Engineer: The target is a zinc finger CGNR domain-containing protein from Alphaproteobacteria, possibly just one domain of it: MTAFHWHDHHFINRQAALDFANMVVWRGQSGREQDRGRSPENLAAWAAFGDLPSPVSSVDRCVEVREAIDGFFRAGTGWPLLVSLYAETLNRDRDPFLSTILHQAMALAFSPDAKRVRVCGNCGWLFIDRTRNANKRWCIAGLCGSRTKARRYYARKKQQLSAST

The starting design is this minibinder: MPFLTNNLIVLSLEVLEVEKKGDYSEIELKAVIVEKGERRRRVFRITSKRSFSEPENIAKAIIAALLGEEIPDFKVEELEE

Backbone model:
């Protein structure tokens, strides 16, 4: 009975749609990919951390919505599906957790920030690149995952050892 | 202060009326929301040159109404209940 421990660094965008999609770390990287959103406990803990109501939908339904959001922002596909899911979660599912997240996805899609959504070259997270040159290859300073933290820690430690005389 | 929802939870939306008025269309929406911890009913009229027979434009009207952000081609008026 242990939910995944969510922390601030899991919410790099402070935007419900992108941060929801980012429950998957190292997406598309065979053998590394971790999906933290595949249990009701993890989803409830995520909702509580983000001050959202607890989901009333199944885990599979939550994953379906999450993957539709990811597909849209990552690859530009599935806009009609997103619109359908928004209507369904409001009227059929009546799940304010999912409908609020989809509302935030729609808001982002119609905003100028939609063009600034990027994929991190290291962990595969979606992030909003607010830099002028729009060539940022990875998210905020490598804080997107524990593996990135560990790699930077060990690289820095190696550099310190090499530099000592 | 909640950082993901910023005080807005959307409970339901109902389309009350859709009407074409020459070169523009009009939609009336009733939303039930929780805003800053309080349940509220809000009614909006959104006008646009775009057709509300297209689901995309209905989604834009909802976002314009509830976020209060300007969306090009969509004019929002909140109605008294």
């Amino acid at each position: 009975m242990t939910a995944f421990h969510w922390h601030d660094h899991h919410f790099i965008n402070r935007q419900a749609a992108l941060d929801f999609a980012n429950m998957v770390v190292w997406r598309g990287q065979s053998g590394r990919e971790q999906d933290r959103g595949r249990s009701p406990e993890n989803l409830a803990a995520w909702a509580a951390f983000g001050d959202l109501p607890s989901p009333v939908s199944s885990v599979d339904r939550c994953v379906e919505v999450r993957e539709a959001i990811d597909g849209f922002f990552r690859a530009g596909t599935g806009w009609p599906l997103l619109v359908s899911l928004y209507a369904e979660t409001l009227n059929r599912d009546r799940d304010p957790f999912l409908s609020t997240i989809l509302h935030q996805a729609m808001a982002l899609a119609f905003s100028p920030d939609a063009k600034r959504v990027r994929v991190c070259g290291n962990c595969g997270w979606l992030f909003i690149d607010r830099t002028r040159n729009a060539n940022k290859r990875w998210c905020i300073a490598g804080l997107c995952g524990s593996r990135t933290k560990a790699r930077r820690y060990y690289a820095r430690k190696k550099q310190q050892l090499s530099a000592s005389t | 202060m909640p950082f993901l929802t910023n005080n807005l939870i959307v409970l339901s939306l109902e389309v009350l009326e859709v009407e074409k008025k020459g070169d523009y269309s009009e939609i009336e929406l009733k939303a039930v929301i929780v805003e800053k911890g309080e349940r509220r009913r809000r009614v909006f009229r959104i006008t646009s040159k775009r057709s509300f027979s297209e689901p995309e434009n209905i989604a834009k009207a909802i976002i314009a109404a509830l976020l209060g952000e300007e969306i090009p081609d969509f004019k929002v008026e909140e109605l008294e209940e």

Analyst: All structures and binding outcomes here come from computation, not measurement.

Engineer: The first step is T5E. The binder's T5 sits in a loop and rests against the target's L52. What does glutamate do there?

Analyst: Predicted binding is about the same, so the starting design remains the baseline. The variant can't be placed on the target with confidence, which leaves the glutamate's contacts unknown.

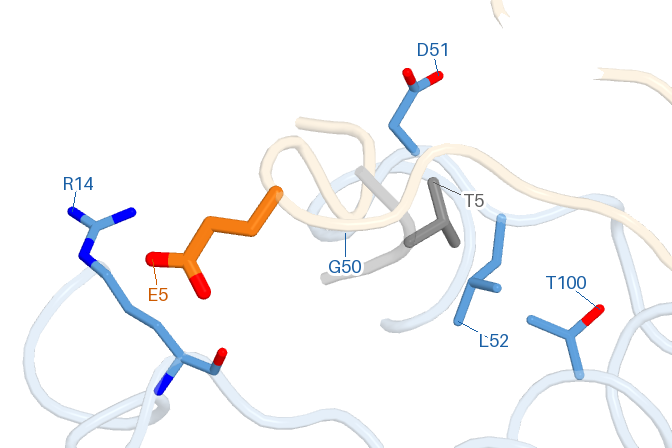
T5E laid onto the earlier design's pose near target residues G50, D51 and L52, with the old side chain gray, the new one orange and the target's residues blue. Here and below, any dashes link polar atoms that lie close in one sampled model; the description keeps to bonds found in a majority of the models.

Engineer: What about I62L, in the binder's first helix? The isoleucine lies against the target's Y86.

Analyst: It scores level with the baseline and isn't kept. Leucine also meets Y86, while the binder's A59 loses touch with the target's F110. The two side chains are alike in size and hydrophobicity, so either probably suits the tyrosine ring.

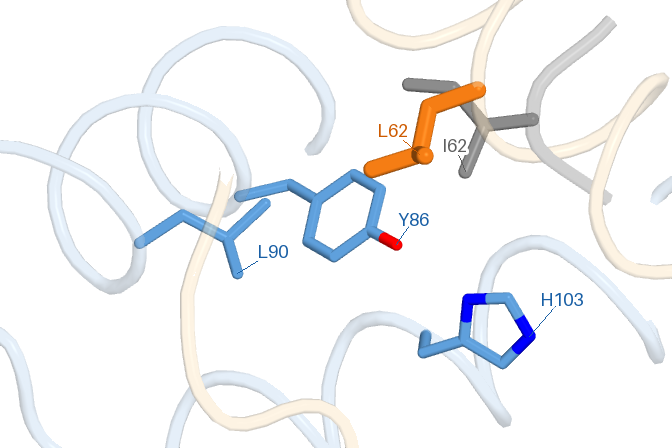
I62L with target residues Y86, L90 and H103.

Engineer: On the binder's first strand, L13 only grazes the target's L90 and N91. How does L13Y fare?

Analyst: That change is predicted to impair binding, so leucine stays. No reliable pose emerges. The ring may be too bulky beside this target helix, but there are no contacts to confirm that.

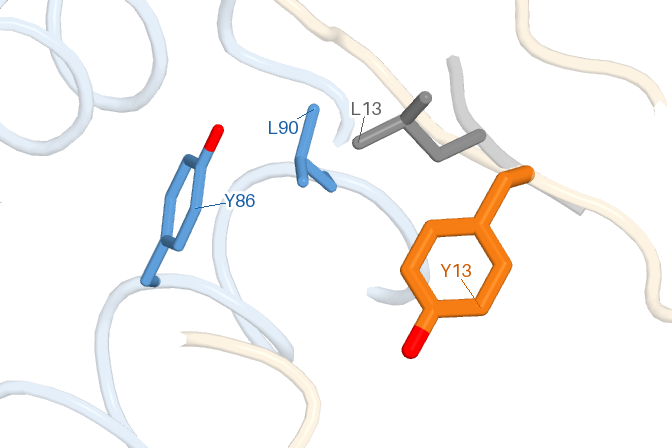
L13Y laid onto the earlier design's pose, with target residues Y86 and L90.

Engineer: On the same strand, V10 touches the target's L90 and H103, and its backbone hydrogen-bonds to S99 and T100. What happens with V10Y?

Analyst: Predicted binding is essentially unchanged, and valine is retained. Tyrosine preserves the backbone bonds, lies against H103 and adds a hydrogen bond to it. The L90 contact disappears, as does the one between the binder's A59 and the target's F110, so gains and losses may cancel.

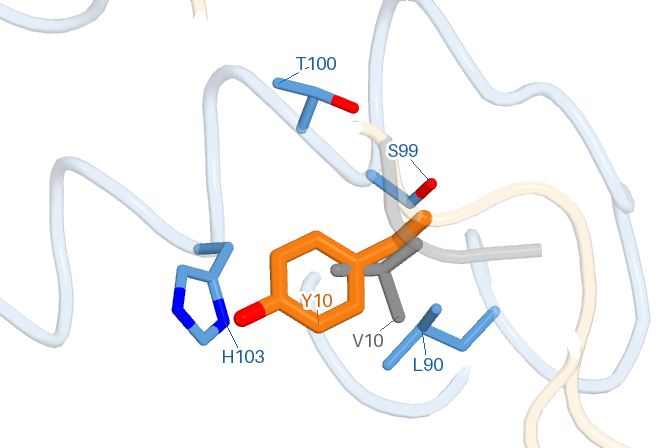
V10Y with target residues L90, S99, T100 and H103.

Engineer: Its neighbor L11 rests on P96, in a target helix. What comes of L11Y?

Analyst: It scores far above the baseline and is carried forward. Tyrosine rests on the same proline, and the binder's V10 no longer reaches the target's L90. Aromatic rings often stack well against proline, which could be the advantage, though the contacts alone don't explain so large a gain.

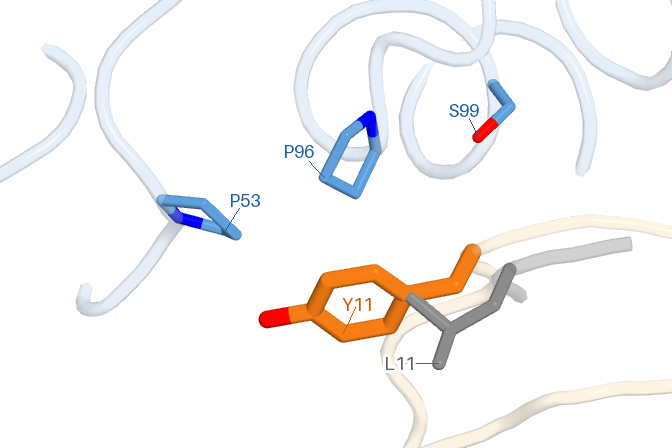
L11Y with target residues P53, P96 and S99.

Engineer: In the binder's helix, E56 now hydrogen-bonds to the target's W79 and lies against both W79 and F110. How does E56L compare?

Analyst: It underperforms in silico, so glutamate stays. Leucine touches both rings but can't form the hydrogen bond. Glutamate likely does two jobs here: its carbon stem covers aromatic surface, and its carboxylate accepts a bond from the tryptophan's ring NH.

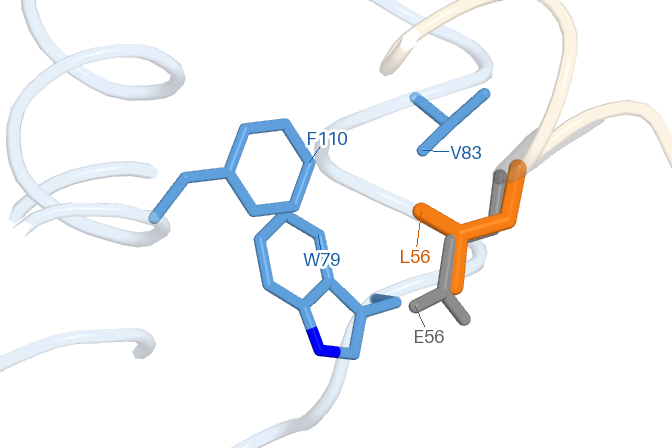
E56L with target residues W79, V83 and F110.

Engineer: With Y11 in place, the binder's V10 has its backbone bonds to the target's S99 and T100 and its contact with H103. What about V10T?

Analyst: Predicted binding is reduced, and the baseline holds. Threonine keeps those interactions and adds hydrogen bonds to the target's S99 side chain and the backbone of S99 and T100. It has nearly valine's shape, so I suspect the new bonds don't repay the cost of taking its hydroxyl out of water.

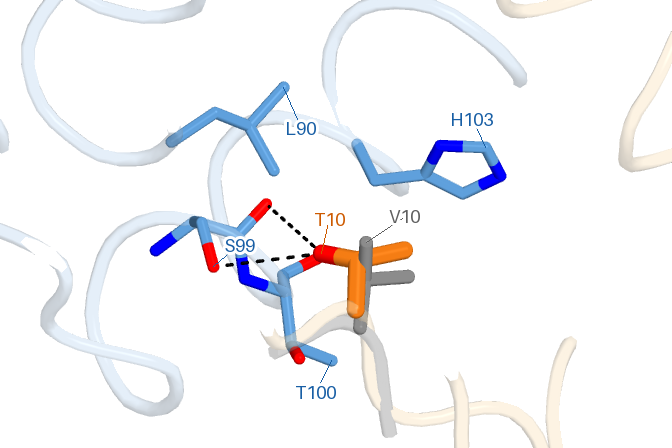
V10T with target residues L90, S99, T100 and H103.

Engineer: And V10Y on this baseline? The valine it replaces has those same ties to the target's S99, T100 and H103.

Analyst: This time it scores far below the baseline and is dropped. Its pose is uncertain, so contacts offer no explanation. The same change was neutral beside the binder's L11, which suggests that adjacent tyrosines are hard to accommodate. An outcome on one baseline needn't carry over to another.

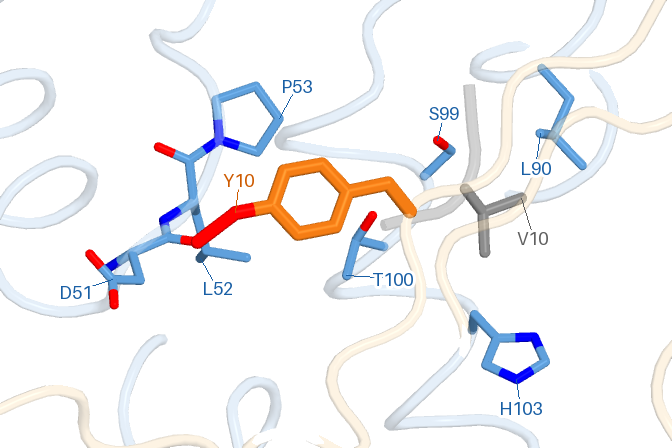
V10Y with target residues including P53, L90, S99, T100 and H103.

Engineer: The binder's I63 sits in the helix, against the target's H103, M106, A107 and F110. What does I63V do?

Analyst: Predicted binding is greatly improved, and this becomes the baseline, with Y11 and V63. Valine still meets M106, A107 and F110, though not H103 in this model. It is branched and hydrophobic like isoleucine but one carbon smaller, which may let the binder's helix settle more comfortably against the target's.

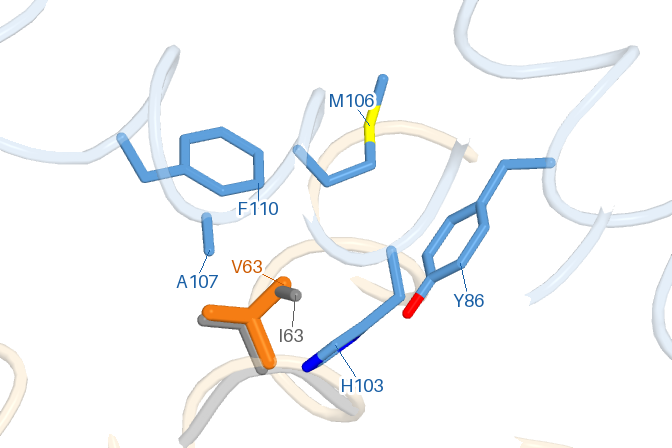
I63V with target residues Y86, H103, M106, A107 and F110.

Engineer: One helical turn along, L67 now just brushes the target's A107. What about L67F?

Analyst: It is computed to be strongly unfavorable, so leucine remains. Phenylalanine does reach both H103 and A107. However, the binder's L4 loses its backbone hydrogen bonds to the target's G50 and Q104. The ring may shift the binder enough to loosen that loop, at a cost greater than the local gain.

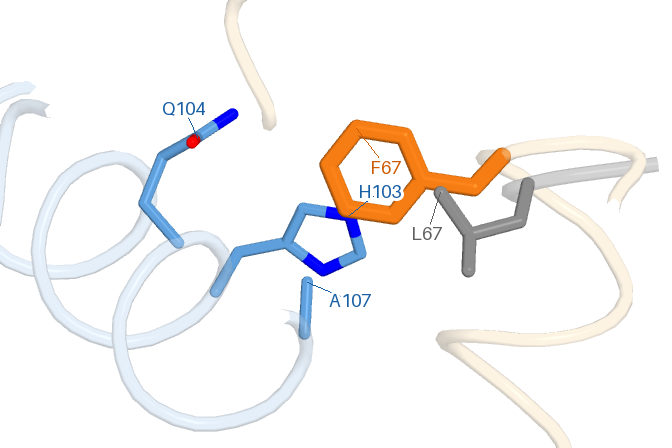
L67F with target residues H103, Q104 and A107.

Engineer: Also in that helix, the binder's A59 touches the target's Y86 and F110. How does A59Y turn out?

Analyst: It underperforms badly in silico and isn't adopted. Tyrosine contacts V83 and Y86 but leaves F110. The binder's L67 gains contact with the target's A107, while I62 comes off Y86 and L4 again loses its backbone bonds to G50 and Q104. Such scattered effects suggest that a large ring displaces the binder where alanine allows a close approach.

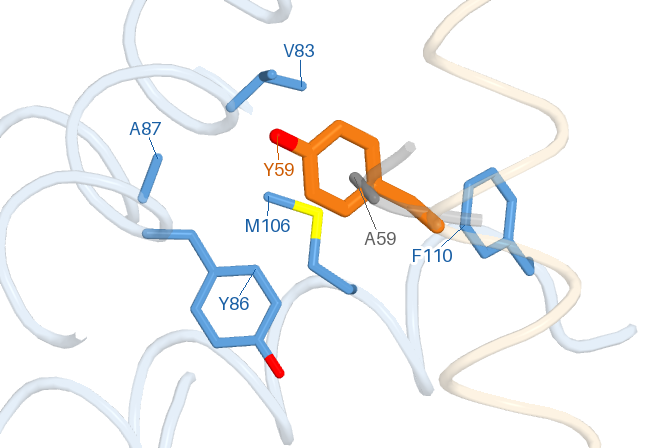
A59Y with target residues V83, Y86, A87, M106 and F110.

Engineer: The binder's V10 still lies against the target's H103, with its backbone bonded to S99 and T100. What is predicted for V10N?

Analyst: It falls far below the baseline, so valine stays. There is no dependable pose to inspect. Asparagine is polar and less suited to a strand than valine. Together with the threonine and tyrosine results, that points toward a compact, nonpolar side chain here once Y11 is present.

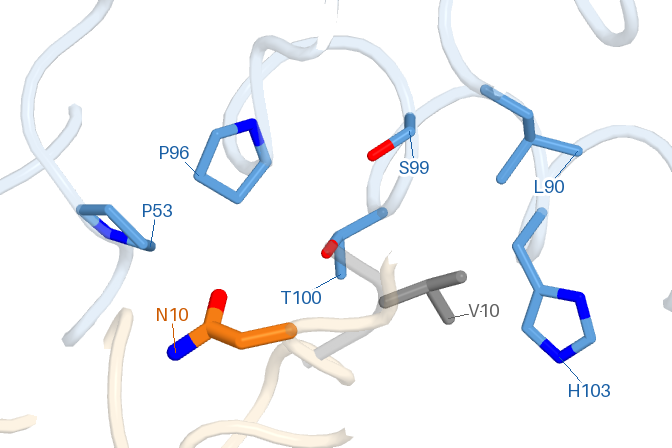
V10N laid onto the earlier design's pose, with target residues including S99, T100 and H103.

Engineer: How about E56F? The binder's glutamate still hydrogen-bonds to the target's W79 and touches W79 and F110.

Analyst: The change is predicted to impair binding severely and is discarded. Phenylalanine meets both rings without the hydrogen bond. The binder's T5 gains a backbone bond to the target's Q104, but A59 loses F110. Leucine and phenylalanine both give up the bond to W79 and both score lower, so that polar interaction probably matters.

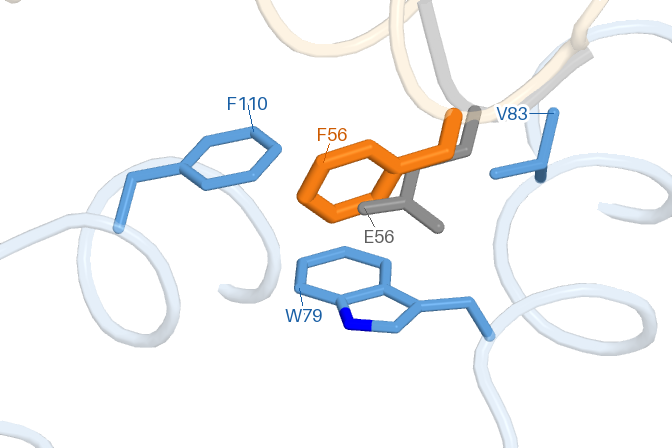
E56F with target residues W79, V83 and F110.

Engineer: The binder's L66, in the helix, leans on the target's H103. What happens with L66N?

Analyst: Predicted binding is sharply reduced, and leucine is kept. The variant's placement is uncertain, so the contacts can't tell us why. Asparagine would give the histidine ring less nonpolar cover, and it is also a poorer helix former.

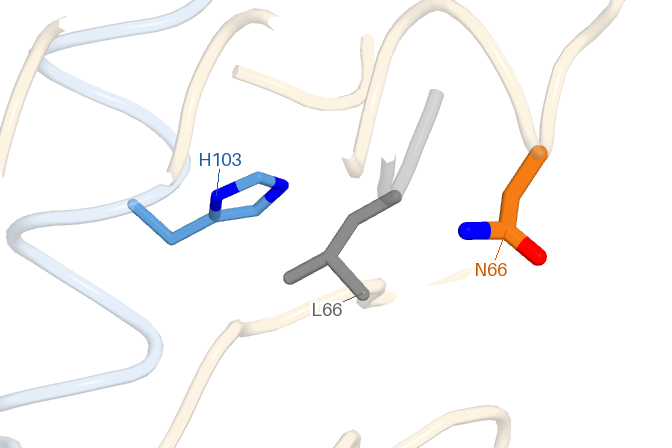
L66N with target residue H103.

Engineer: Back on the strand, the binder's L13 now rests against the target's L90. What does L13T do?

Analyst: It outperforms the baseline in silico and joins the changes carried forward. Threonine keeps the L90 contact, so no new partner explains the gain. It is smaller than leucine and well suited to strands. A preference for less bulk would also fit tyrosine's lower score here, though that was on an earlier baseline.

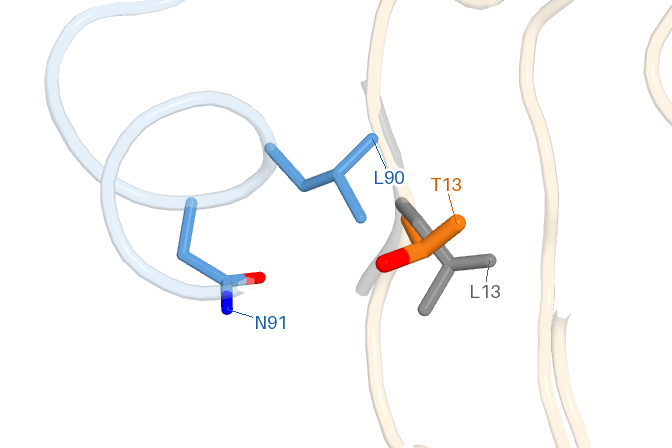
L13T with target residues L90 and N91.

Engineer: In the binder's N-terminal loop, M1 barely reaches the target's D51. What about M1V?

Analyst: The change is computed to be neutral, so methionine stays. Valine also only skims D51, and this position probably contributes little with either residue.

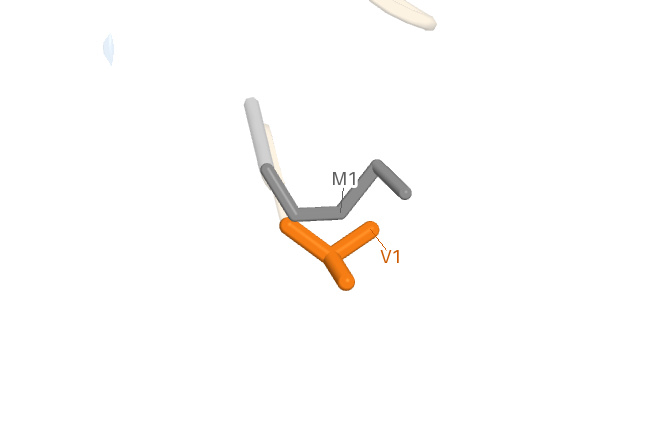
M1V, with no target residue close enough to be drawn.

Engineer: Which design comes out best overall?

Analyst: The one with L11Y+L13T+I63V. It scores far above the start, and its interface is predicted with confidence.

Its sequence is: MPFLTNNLIVYSTEVLEVEKKGDYSEIELKAVIVEKGERRRRVFRITSKRSFSEPENIAKAIVAALLGEEIPDFKVEELEE

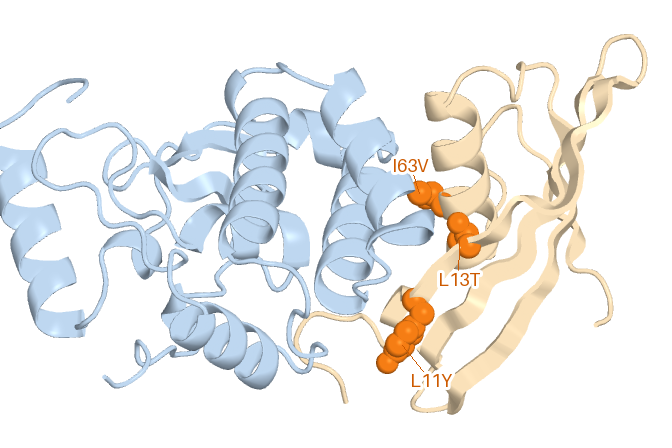
The whole final complex, with the target pale blue, the binder pale orange and the side chains that differ from the start as orange spheres.

Engineer: So what does this target want from a binder?

Analyst: The predictions favor a close fit from the binder's N-terminal loop, first strand and first helix. In the loop, the binder's hydrophobic F3 and L4 both cover the target's F11, R14 and G50, with F3 also on F49 and L4 on A16 and W46. Their backbones bond to the target's G50, D51 and Q104. Neither was varied, nor was the binder's I9 on the target's P53 or its K60 on F110, so their roles are inferred from contacts alone.

On the binder's strand, the predictions favor valine at 10, against the target's H103 and with its backbone bonded to S99 and T100. They favor tyrosine at 11 over the target's P96, and a small threonine at 13 beside L90.

In the binder's helix, they favor glutamate at 56 to bond with the target's W79, and alanine at 59 against Y86 and F110. Isoleucine or leucine serves at 62, on Y86. Valine is preferred at 63, in the patch formed by the target's H103, M106, A107 and F110, and leucine at 66, on H103.

On the binder, they argue against large rings at 13, 59 and 67, a tyrosine at 10 next to Y11, polar replacements at 10 and 66, and purely hydrophobic ones at 56. Extra contacts or hydrogen bonds don't by themselves improve predicted binding, especially when the loop's backbone bonds are lost in exchange.